User: The target is the molybdopterin synthase sulfur carrier subunit from bacteria, and the binder is a 67-residue minibinder.
Target sequence: MAHVTITAALARYTNGKTQFEYPNVATIKQLIRAFSEEFPEIKPHLEEGAAYAIDGQLFQESLLEPIQPDSEVHILPQLAGG
Starting design: SLQFVRKAARIFADYGRKIERARRRARREGASEGEVNRRVAEALDFAVTTLTEFMPKVVKFRLEREQ

Computed backbone of the complex, before any changes:
């Protein structure tokens, strides 16, 4: 299970929940897809310009980064346009 | 590490670019100087608050796991 943590800024799209687990995700792209399918309103905040910490390493705009079955992933939302 | 610092700095710069873009958009839409300043302050507050929550958690993870 990949373990996902979001900032409080995104919690209004997830009913206040900030920690999540997703099975069978091998890349950041798969993780974002699974997360966005569960919480569709969060999708605009994750698609472009969002940053990720995967097991303490920072990535931005790189959706093919691999994740391990029990990786800790932190999501930094981008400033929404609009 | 140097790579981590460079990536963190890029994230900060990206926020700055988005705030400046929002400032320019507000001026093009005819917003008053006060309105522009208010919108910039709100965007800056979002960036500072979000980064202040995010970055320490990542740094703590690195210090506890990468030795």
How does the starting design sit on the target?

Advisor: Structures and binding effects here are all inferred by computation; none has been observed in an experiment. In the model, two binder helices lie against a surface made of the target's strands and nearby loops. On helix 1, F4, K7 and I11 meet the target's L58, K7 also hydrogen-bonds to that residue's backbone, and Y15 does the same with the backbone of P77. On helix 2, F54 is the greasy centre, surrounded by the target's A53, L58, H74, I75 and L76. F46 covers A9 and L79 at one end, while F61 and R62 reach the loop at D55 and G56 at the other.

User: Take F46→T/K57→S, both on helix 2. What happens?

Advisor: This design scores far below the start, which remains the current lead. F46 covers the target's A9 and L79, and K57 lies against H74; with T46 and S57 the model no longer places the binder reliably. A likely reason is lost contact area, since both new side chains are much smaller, but the pair can't be separated.

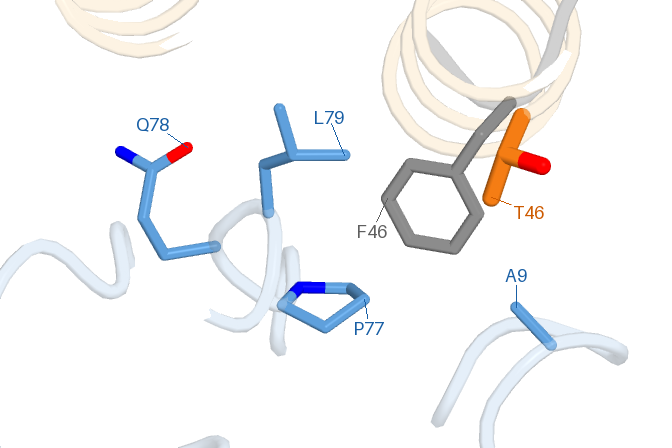
F46→T on the earlier design's pose, with the old side chain gray, the new one orange and the target's A9, P77, Q78 and L79 blue. Dashes in these pictures mark polar contacts in a single prediction; the text counts only contacts that most of the models share.

User: And F61→I, near the end of helix 2?

Advisor: It is predicted to be beneficial, and I61 is carried forward in the new current lead. The isoleucine keeps all of the phenylalanine's neighbours: the target's D55, G56 and E72. Nearby, binder R65 gains a salt bridge with D55, while R62 gives up its hydrogen bond to the backbone of G56. The gain plausibly comes from that new pairing of opposite charges, with a smaller greasy residue still covering the loop.

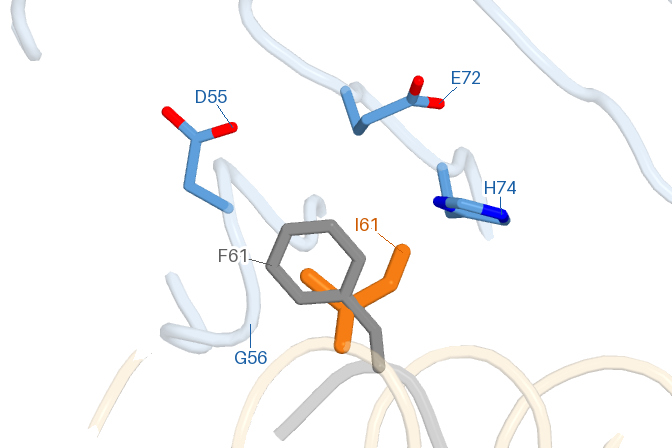
F61→I beside the target's D55, G56, E72 and H74.

User: What about A43→I/I61→P, which enlarges one helix 2 residue and puts a proline at another?

Advisor: The modelled interaction gets much weaker, and the lead stands. A43 touches the target's L79 and I61 covers D55, G56 and E72, but the variant has no dependable placement. Proline tends to disrupt helices, so it is a reasonable suspect, though this design alone can't clear I43.

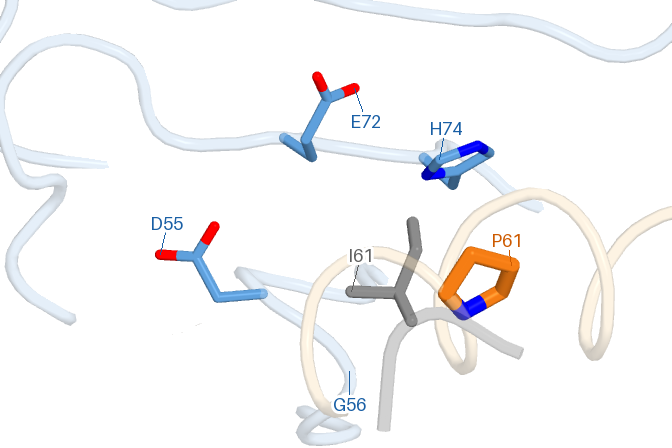
I61→P on the earlier design's pose, near the target's D55, G56, E72 and H74.

User: Does K7→N/I61→P, with a change on each helix, fare any differently?

Advisor: No, it is far less likely to bind, by the model, and isn't kept. K7 both lies on the target's L58 and hydrogen-bonds to its backbone. Asparagine is shorter and uncharged, so it may not replace that reach, but P61 is present again and the blame can't be divided.

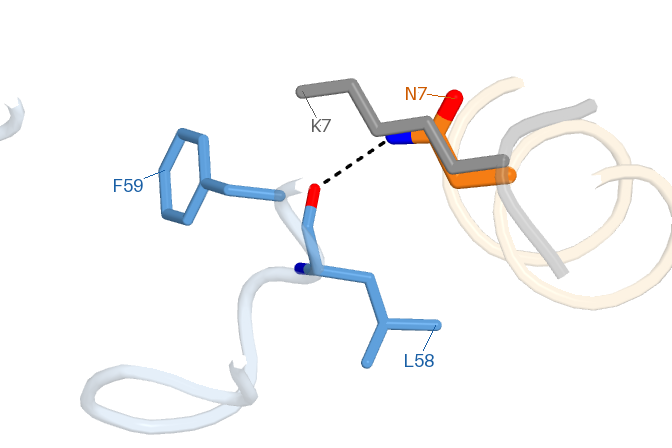
K7→N beside the target's L58 and F59.

User: Now F54→V/R62→L, both on helix 2?

Advisor: This is predicted to be strongly deleterious; the current lead is unchanged. F54 fills the space among the target's A53, L58, H74, I75 and L76, and R62 lies on G56. Neither contact survives in a trustworthy pose. Valine is greasy but much smaller than phenylalanine, which may leave that centre underfilled; the part played by L62 is unknown.

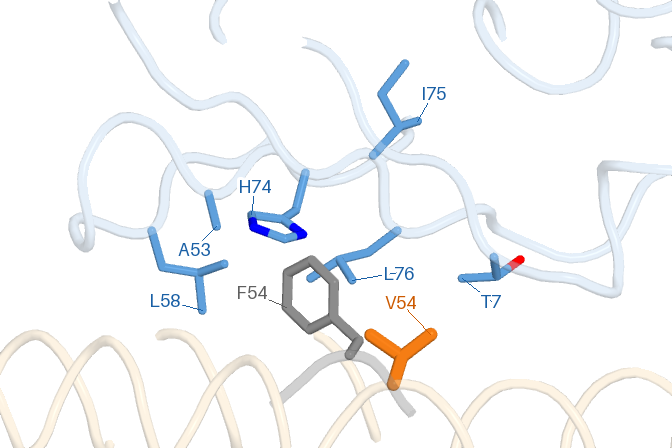
F54→V among the target's T7, A53, L58, H74, I75 and L76.

User: Y15→F/K18→Y changes two neighbours on helix 1. The first only removes a hydroxyl. Is that tolerated?

Advisor: Not in this pair, which scores far below the lead and is dropped. Y15 rests on the target's L76 and L79 and hydrogen-bonds to the backbone of P77, while K18 lies along Q78 and L79. Phenylalanine can't make that side-chain hydrogen bond, a plausible cost, but K18→Y also removes a positive charge and either could matter.

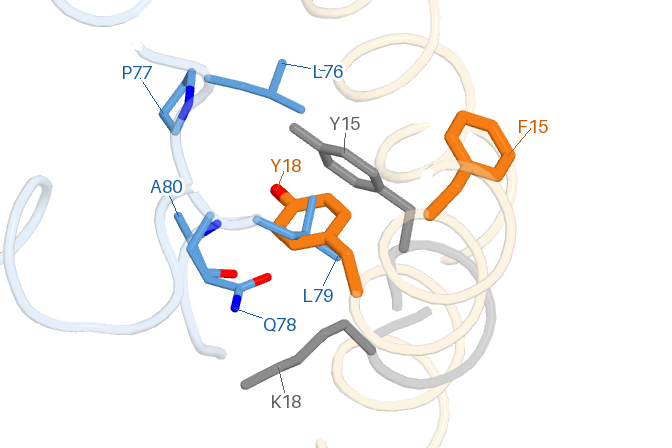
Y15→F/K18→Y on the earlier design's pose, near the target's L76, P77, Q78, L79 and A80.

User: What does I61→P do with nothing else changed?

Advisor: On its own it makes the modelled interaction far weaker, so I61 stays. The isoleucine's cover over the target's D55, G56 and E72 is no longer reliably predicted. Proline's poor fit within a helix is the likely reason. It also recasts the two earlier pairs containing P61: this substitution is enough for a large loss, so their partners remain unjudged.

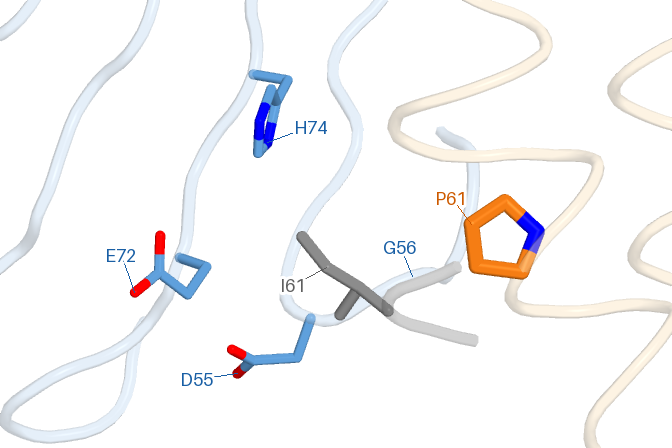
The single substitution I61→P on the earlier design's pose, near the target's D55, G56, E72 and H74.

User: R25→E reverses a charge on helix 1. Does it matter?

Advisor: Yes, it scores below the current lead, a plain loss rather than a collapse, and R25 is retained. Neither the arginine nor the glutamate holds a steady contact with the target, so the contacts don't explain the result. An effect of charge at longer range is possible, but only a guess.

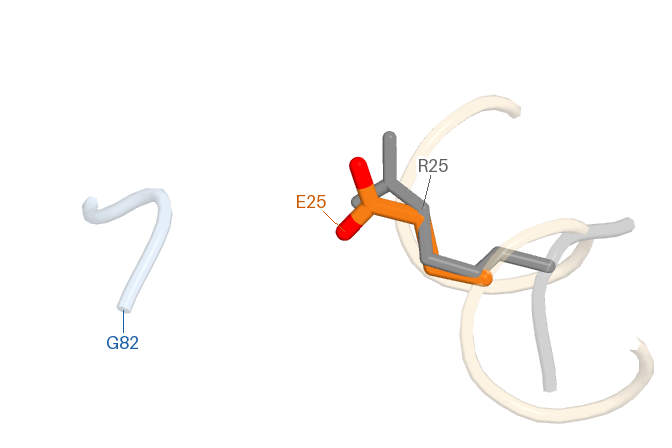
R25→E, with the target's G82.

User: How about I11→T/I19→M on helix 1?

Advisor: It is much less likely to bind, by the model, and the lead holds. I11 sits on the target's A51, L58 and Q60, whereas I19 only grazes L79. No firm pose remains. Threonine brings a polar hydroxyl to a mostly greasy contact, which may hurt, though M19 shares the uncertainty.

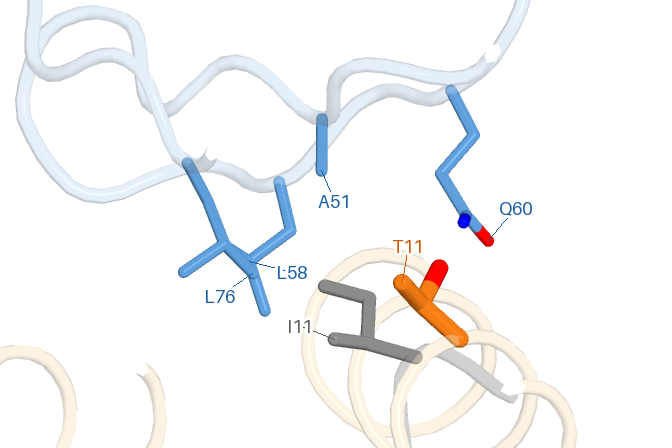
I11→T on the earlier design's pose, near the target's A51, L58, Q60 and L76.

User: I11→P/F54→Y puts a proline on helix 1 and adds a hydroxyl to the large aromatic on helix 2. The result?

Advisor: Strongly deleterious, by prediction, so neither is adopted. I11's contacts with the target's A51, L58 and Q60 and F54's with A53, L58, H74, I75 and L76 all lose their reliable placement. A proline within helix 1 could account for this by itself, so the pair says little about whether tyrosine suits position 54.

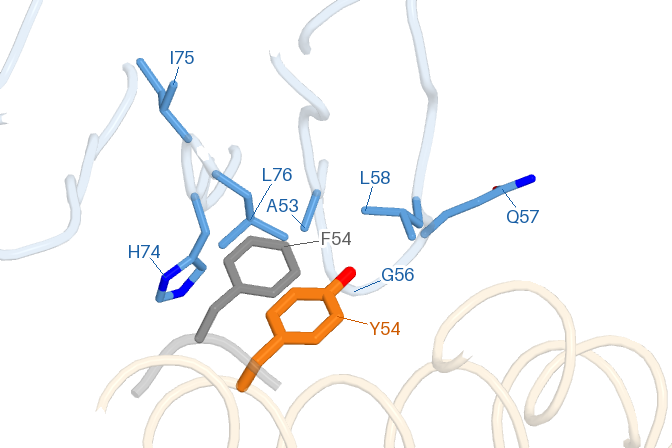
F54→Y among the target's A53, G56, Q57, L58, H74, I75 and L76.

User: A43→G/I61→A trims two helix 2 residues. Is the binder still placed?

Advisor: It is, but it scores below the lead, which doesn't change. G43 only brushes the target's L79, and A61 keeps just a light touch on G56, losing D55 and E72. K18 and R21 gain salt bridges with the target's E48, yet I11, Y15 and T50 each lose a contact. Reduced greasy surface probably outweighs the new charge pairs, with the two trims inseparable.

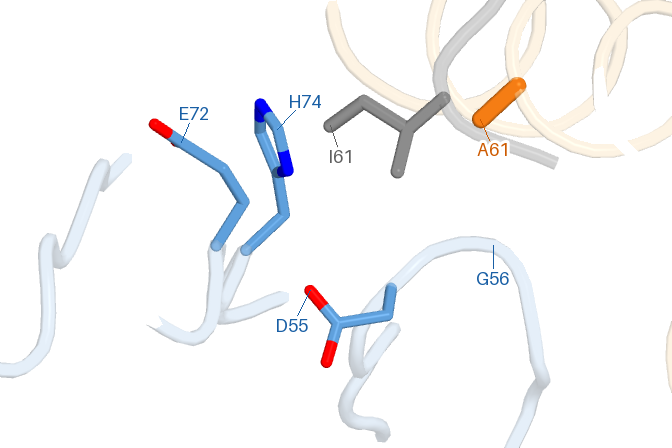
I61→A near the target's D55, G56, E72 and H74.

User: And R21→Q/T50→N, one on each helix?

Advisor: This design scores above the lead and replaces it, so Q21 and N50 join I61. T50 rests on the target's T7, L76 and P77; N50 keeps T7 and P77 and adds a hydrogen bond to T7. F46 also spreads onto P77 and Q78, while L51 loosens from L76. Asparagine's polar amide suits a polar threonine, a likely source of the gain. Residue 21 has no steady contact before or after, so its share is unknown.

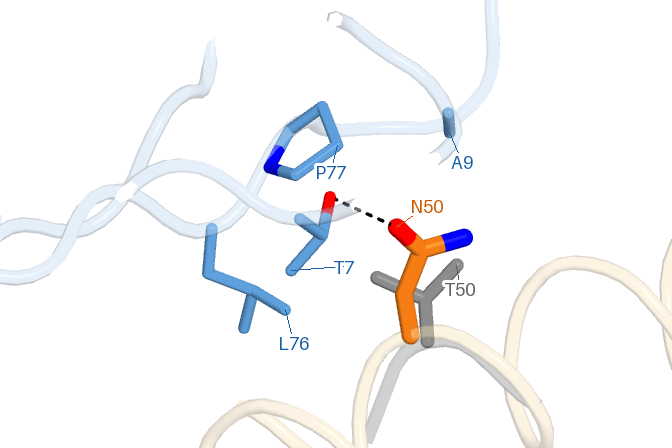
T50→N beside the target's T7, A9, L76 and P77.

User: Does F46→L/L51→Y, both on helix 2, improve on that?

Advisor: No, the modelled interaction gets weaker, and F46 and L51 stay. F46 covers the target's A9, P77, Q78 and L79, but L46 holds only L79. Residue 51 merely grazes L76 either way. K18 and A43 also lose L79, and N50 loses P77, while E53 and M55 pick up small contacts with A8 and L58. The smaller, non-aromatic leucine probably covers too little, though Y51 may contribute.

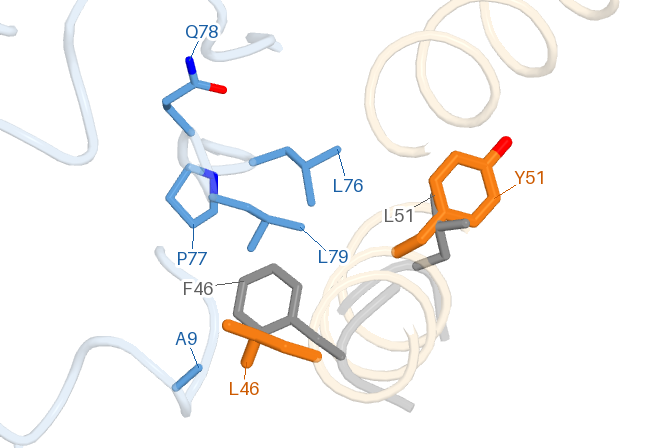
F46→L/L51→Y near the target's A9, L76, P77, Q78 and L79.

User: What about I11→Y/K18→V on helix 1?

Advisor: It falls far below the lead and is left out. I11's place on the target's A51, L58 and Q60 and K18's on Q78 and L79 are both lost to an uncertain pose. Tyrosine may be too bulky where isoleucine fits, but valine also shortens residue 18 and removes its charge, so the cause is open.

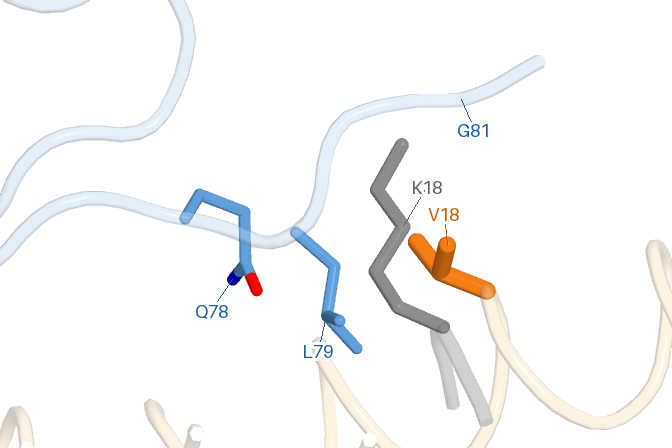
K18→V on the earlier design's pose, near the target's Q78, L79 and G81.

User: F54→Q by itself?

Advisor: That single substitution is far less likely to bind, by the model, and F54 remains. The phenylalanine's contacts with the target's A53, L58, H74, I75 and L76 are no longer confidently modelled. Glutamine is polar and lacks the aromatic ring, a poor match for a mostly greasy surrounding. With nothing else altered, the loss belongs to this position.

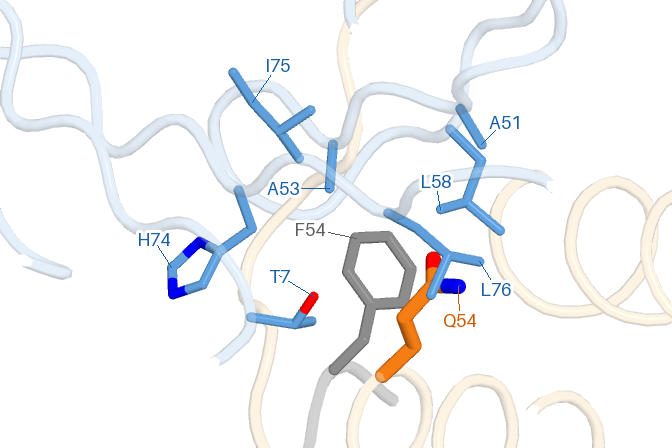
F54→Q on the earlier design's pose, near the target's T7, A51, A53, L58, H74, I75 and L76.

User: R10→V/K18→M replaces two charged helix 1 residues with greasy ones. How does it do?

Advisor: It is predicted to be heavily deleterious, and the lead is unaltered. R10 only skims the target's Q60 and E61, while K18 lies on Q78 and L79; the new pair yields no settled pose. Methionine is long, like lysine, so lost positive charge is the likelier problem, at one position or both.

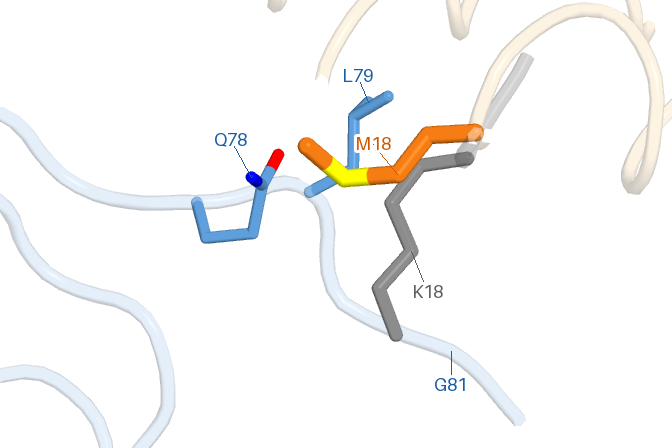
K18→M on the earlier design's pose, near the target's Q78, L79 and G81.

User: I19→Y/R65→Q, with one change on each helix?

Advisor: The modelled interaction weakens greatly, so I19 and R65 are kept. R65 lies on the target's D55 and forms a salt bridge with it, whereas I19 has only a marginal touch on L79. Glutamine has no charge to pair with the aspartate, a probable cost, but the bulky Y19 could also be at fault.

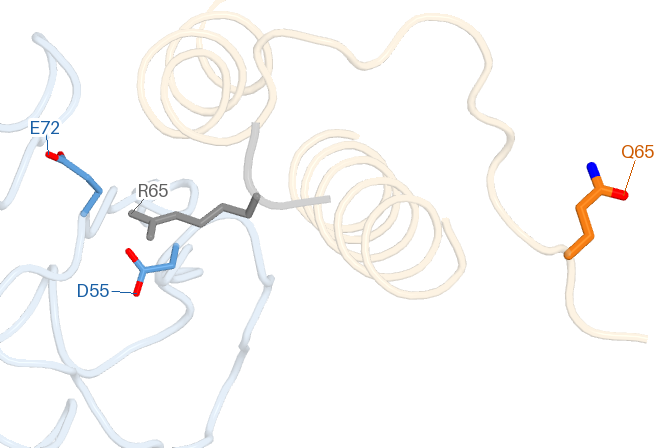
R65→Q on the earlier design's pose, near the target's D55 and E72.

User: R25→K/I61→P keeps the charge at 25 and returns to proline at 61. Any better?

Advisor: No, it scores far below the lead and is rejected. Here the contacts can be read: P61 has no steady hold on the target, and R65 loses D55, salt bridge included. R62 regains its hydrogen bond to the backbone of G56, and K25 barely reaches G82. Since P61 alone already brings a large loss, it is the likely cause, and K25 can't be judged.

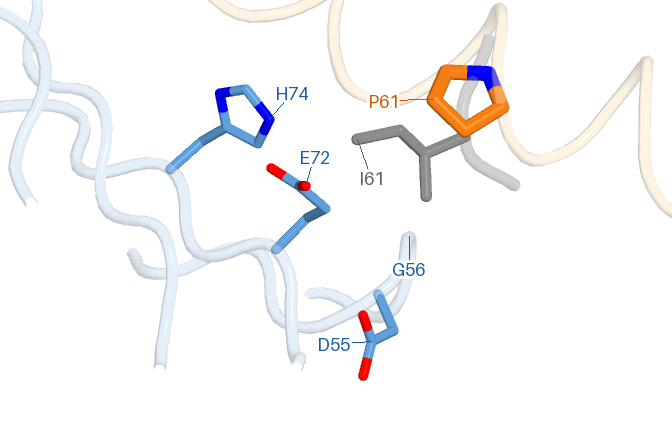
I61→P near the target's D55, G56, E72 and H74.

User: Finally for position 54, what does methionine do in A8→V/F54→M?

Advisor: This pair is much less likely to bind, by the model, and the lead keeps A8 and F54. V8 makes the same faint touch on the target's L58 as A8. M54 shifts to T5, I6, T7, H74 and L76, giving up A53, L58 and I75. Y15 loses L76 and L79, I11 loses Q60, and F46 turns towards L10 and H45. Methionine is greasy but not aromatic, so it may not hold the same centre.

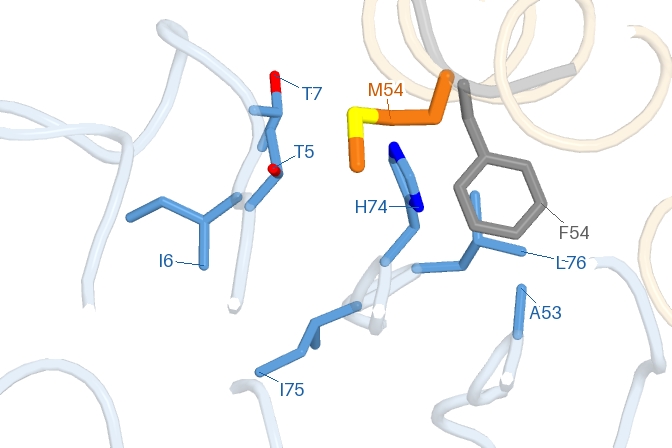
F54→M among the target's T5, I6, T7, A53, H74, I75 and L76.

User: Which design is the best overall, then?

Advisor: It is the lead carrying F61→I, R21→Q and T50→N, predicted to be far better than the start, with a confidently modelled interface.
Final design: SLQFVRKAARIFADYGRKIEQARRRARREGASEGEVNRRVAEALDFAVTNLTEFMPKVVKIRLEREQ

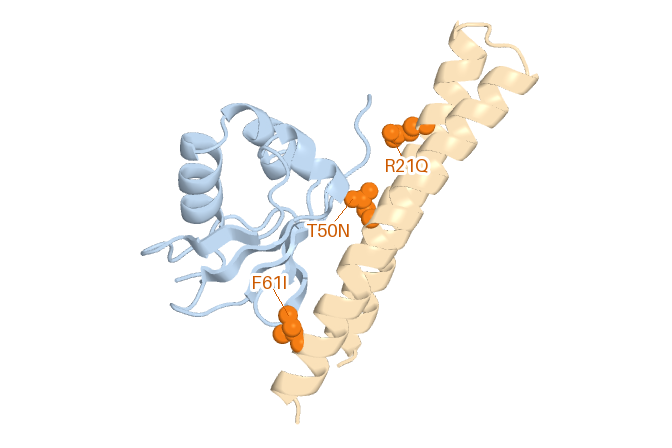
The whole final complex, target pale blue and binder pale orange, with the side chains that differ from the start as orange spheres.

User: So what does this target want from a binder?

Advisor: The predictions favor a large aromatic at the centre of helix 2. F54 sits among the target's A53, L58, H74, I75 and L76, and glutamine alone is enough to lose it; valine, tyrosine and methionine also fail, though always with a partner. F46 appears to serve the A9, P77 and L79 end similarly, since threonine and leucine both come with losses, again in pairs.

At 61, beside D55, G56 and E72, a mid-sized greasy side chain is favored: isoleucine beats phenylalanine, alanine looks too small in its pair, and proline is to be avoided. R65 offers a positive charge to D55. At 50, asparagine can hydrogen-bond to T7, although its gain arrives together with Q21.

On helix 1, the model favors isoleucine at 11 against A51 and L58, lysine at 7 for the backbone of L58, tyrosine at 15 for the backbone of P77, and lysine at 18 along Q78 and L79. Every replacement tried at these four came in a pair, so this advice is tentative. Lastly, a residue without contacts isn't automatically free to change: R25→E alone is predicted to cost binding, for reasons the contacts don't show.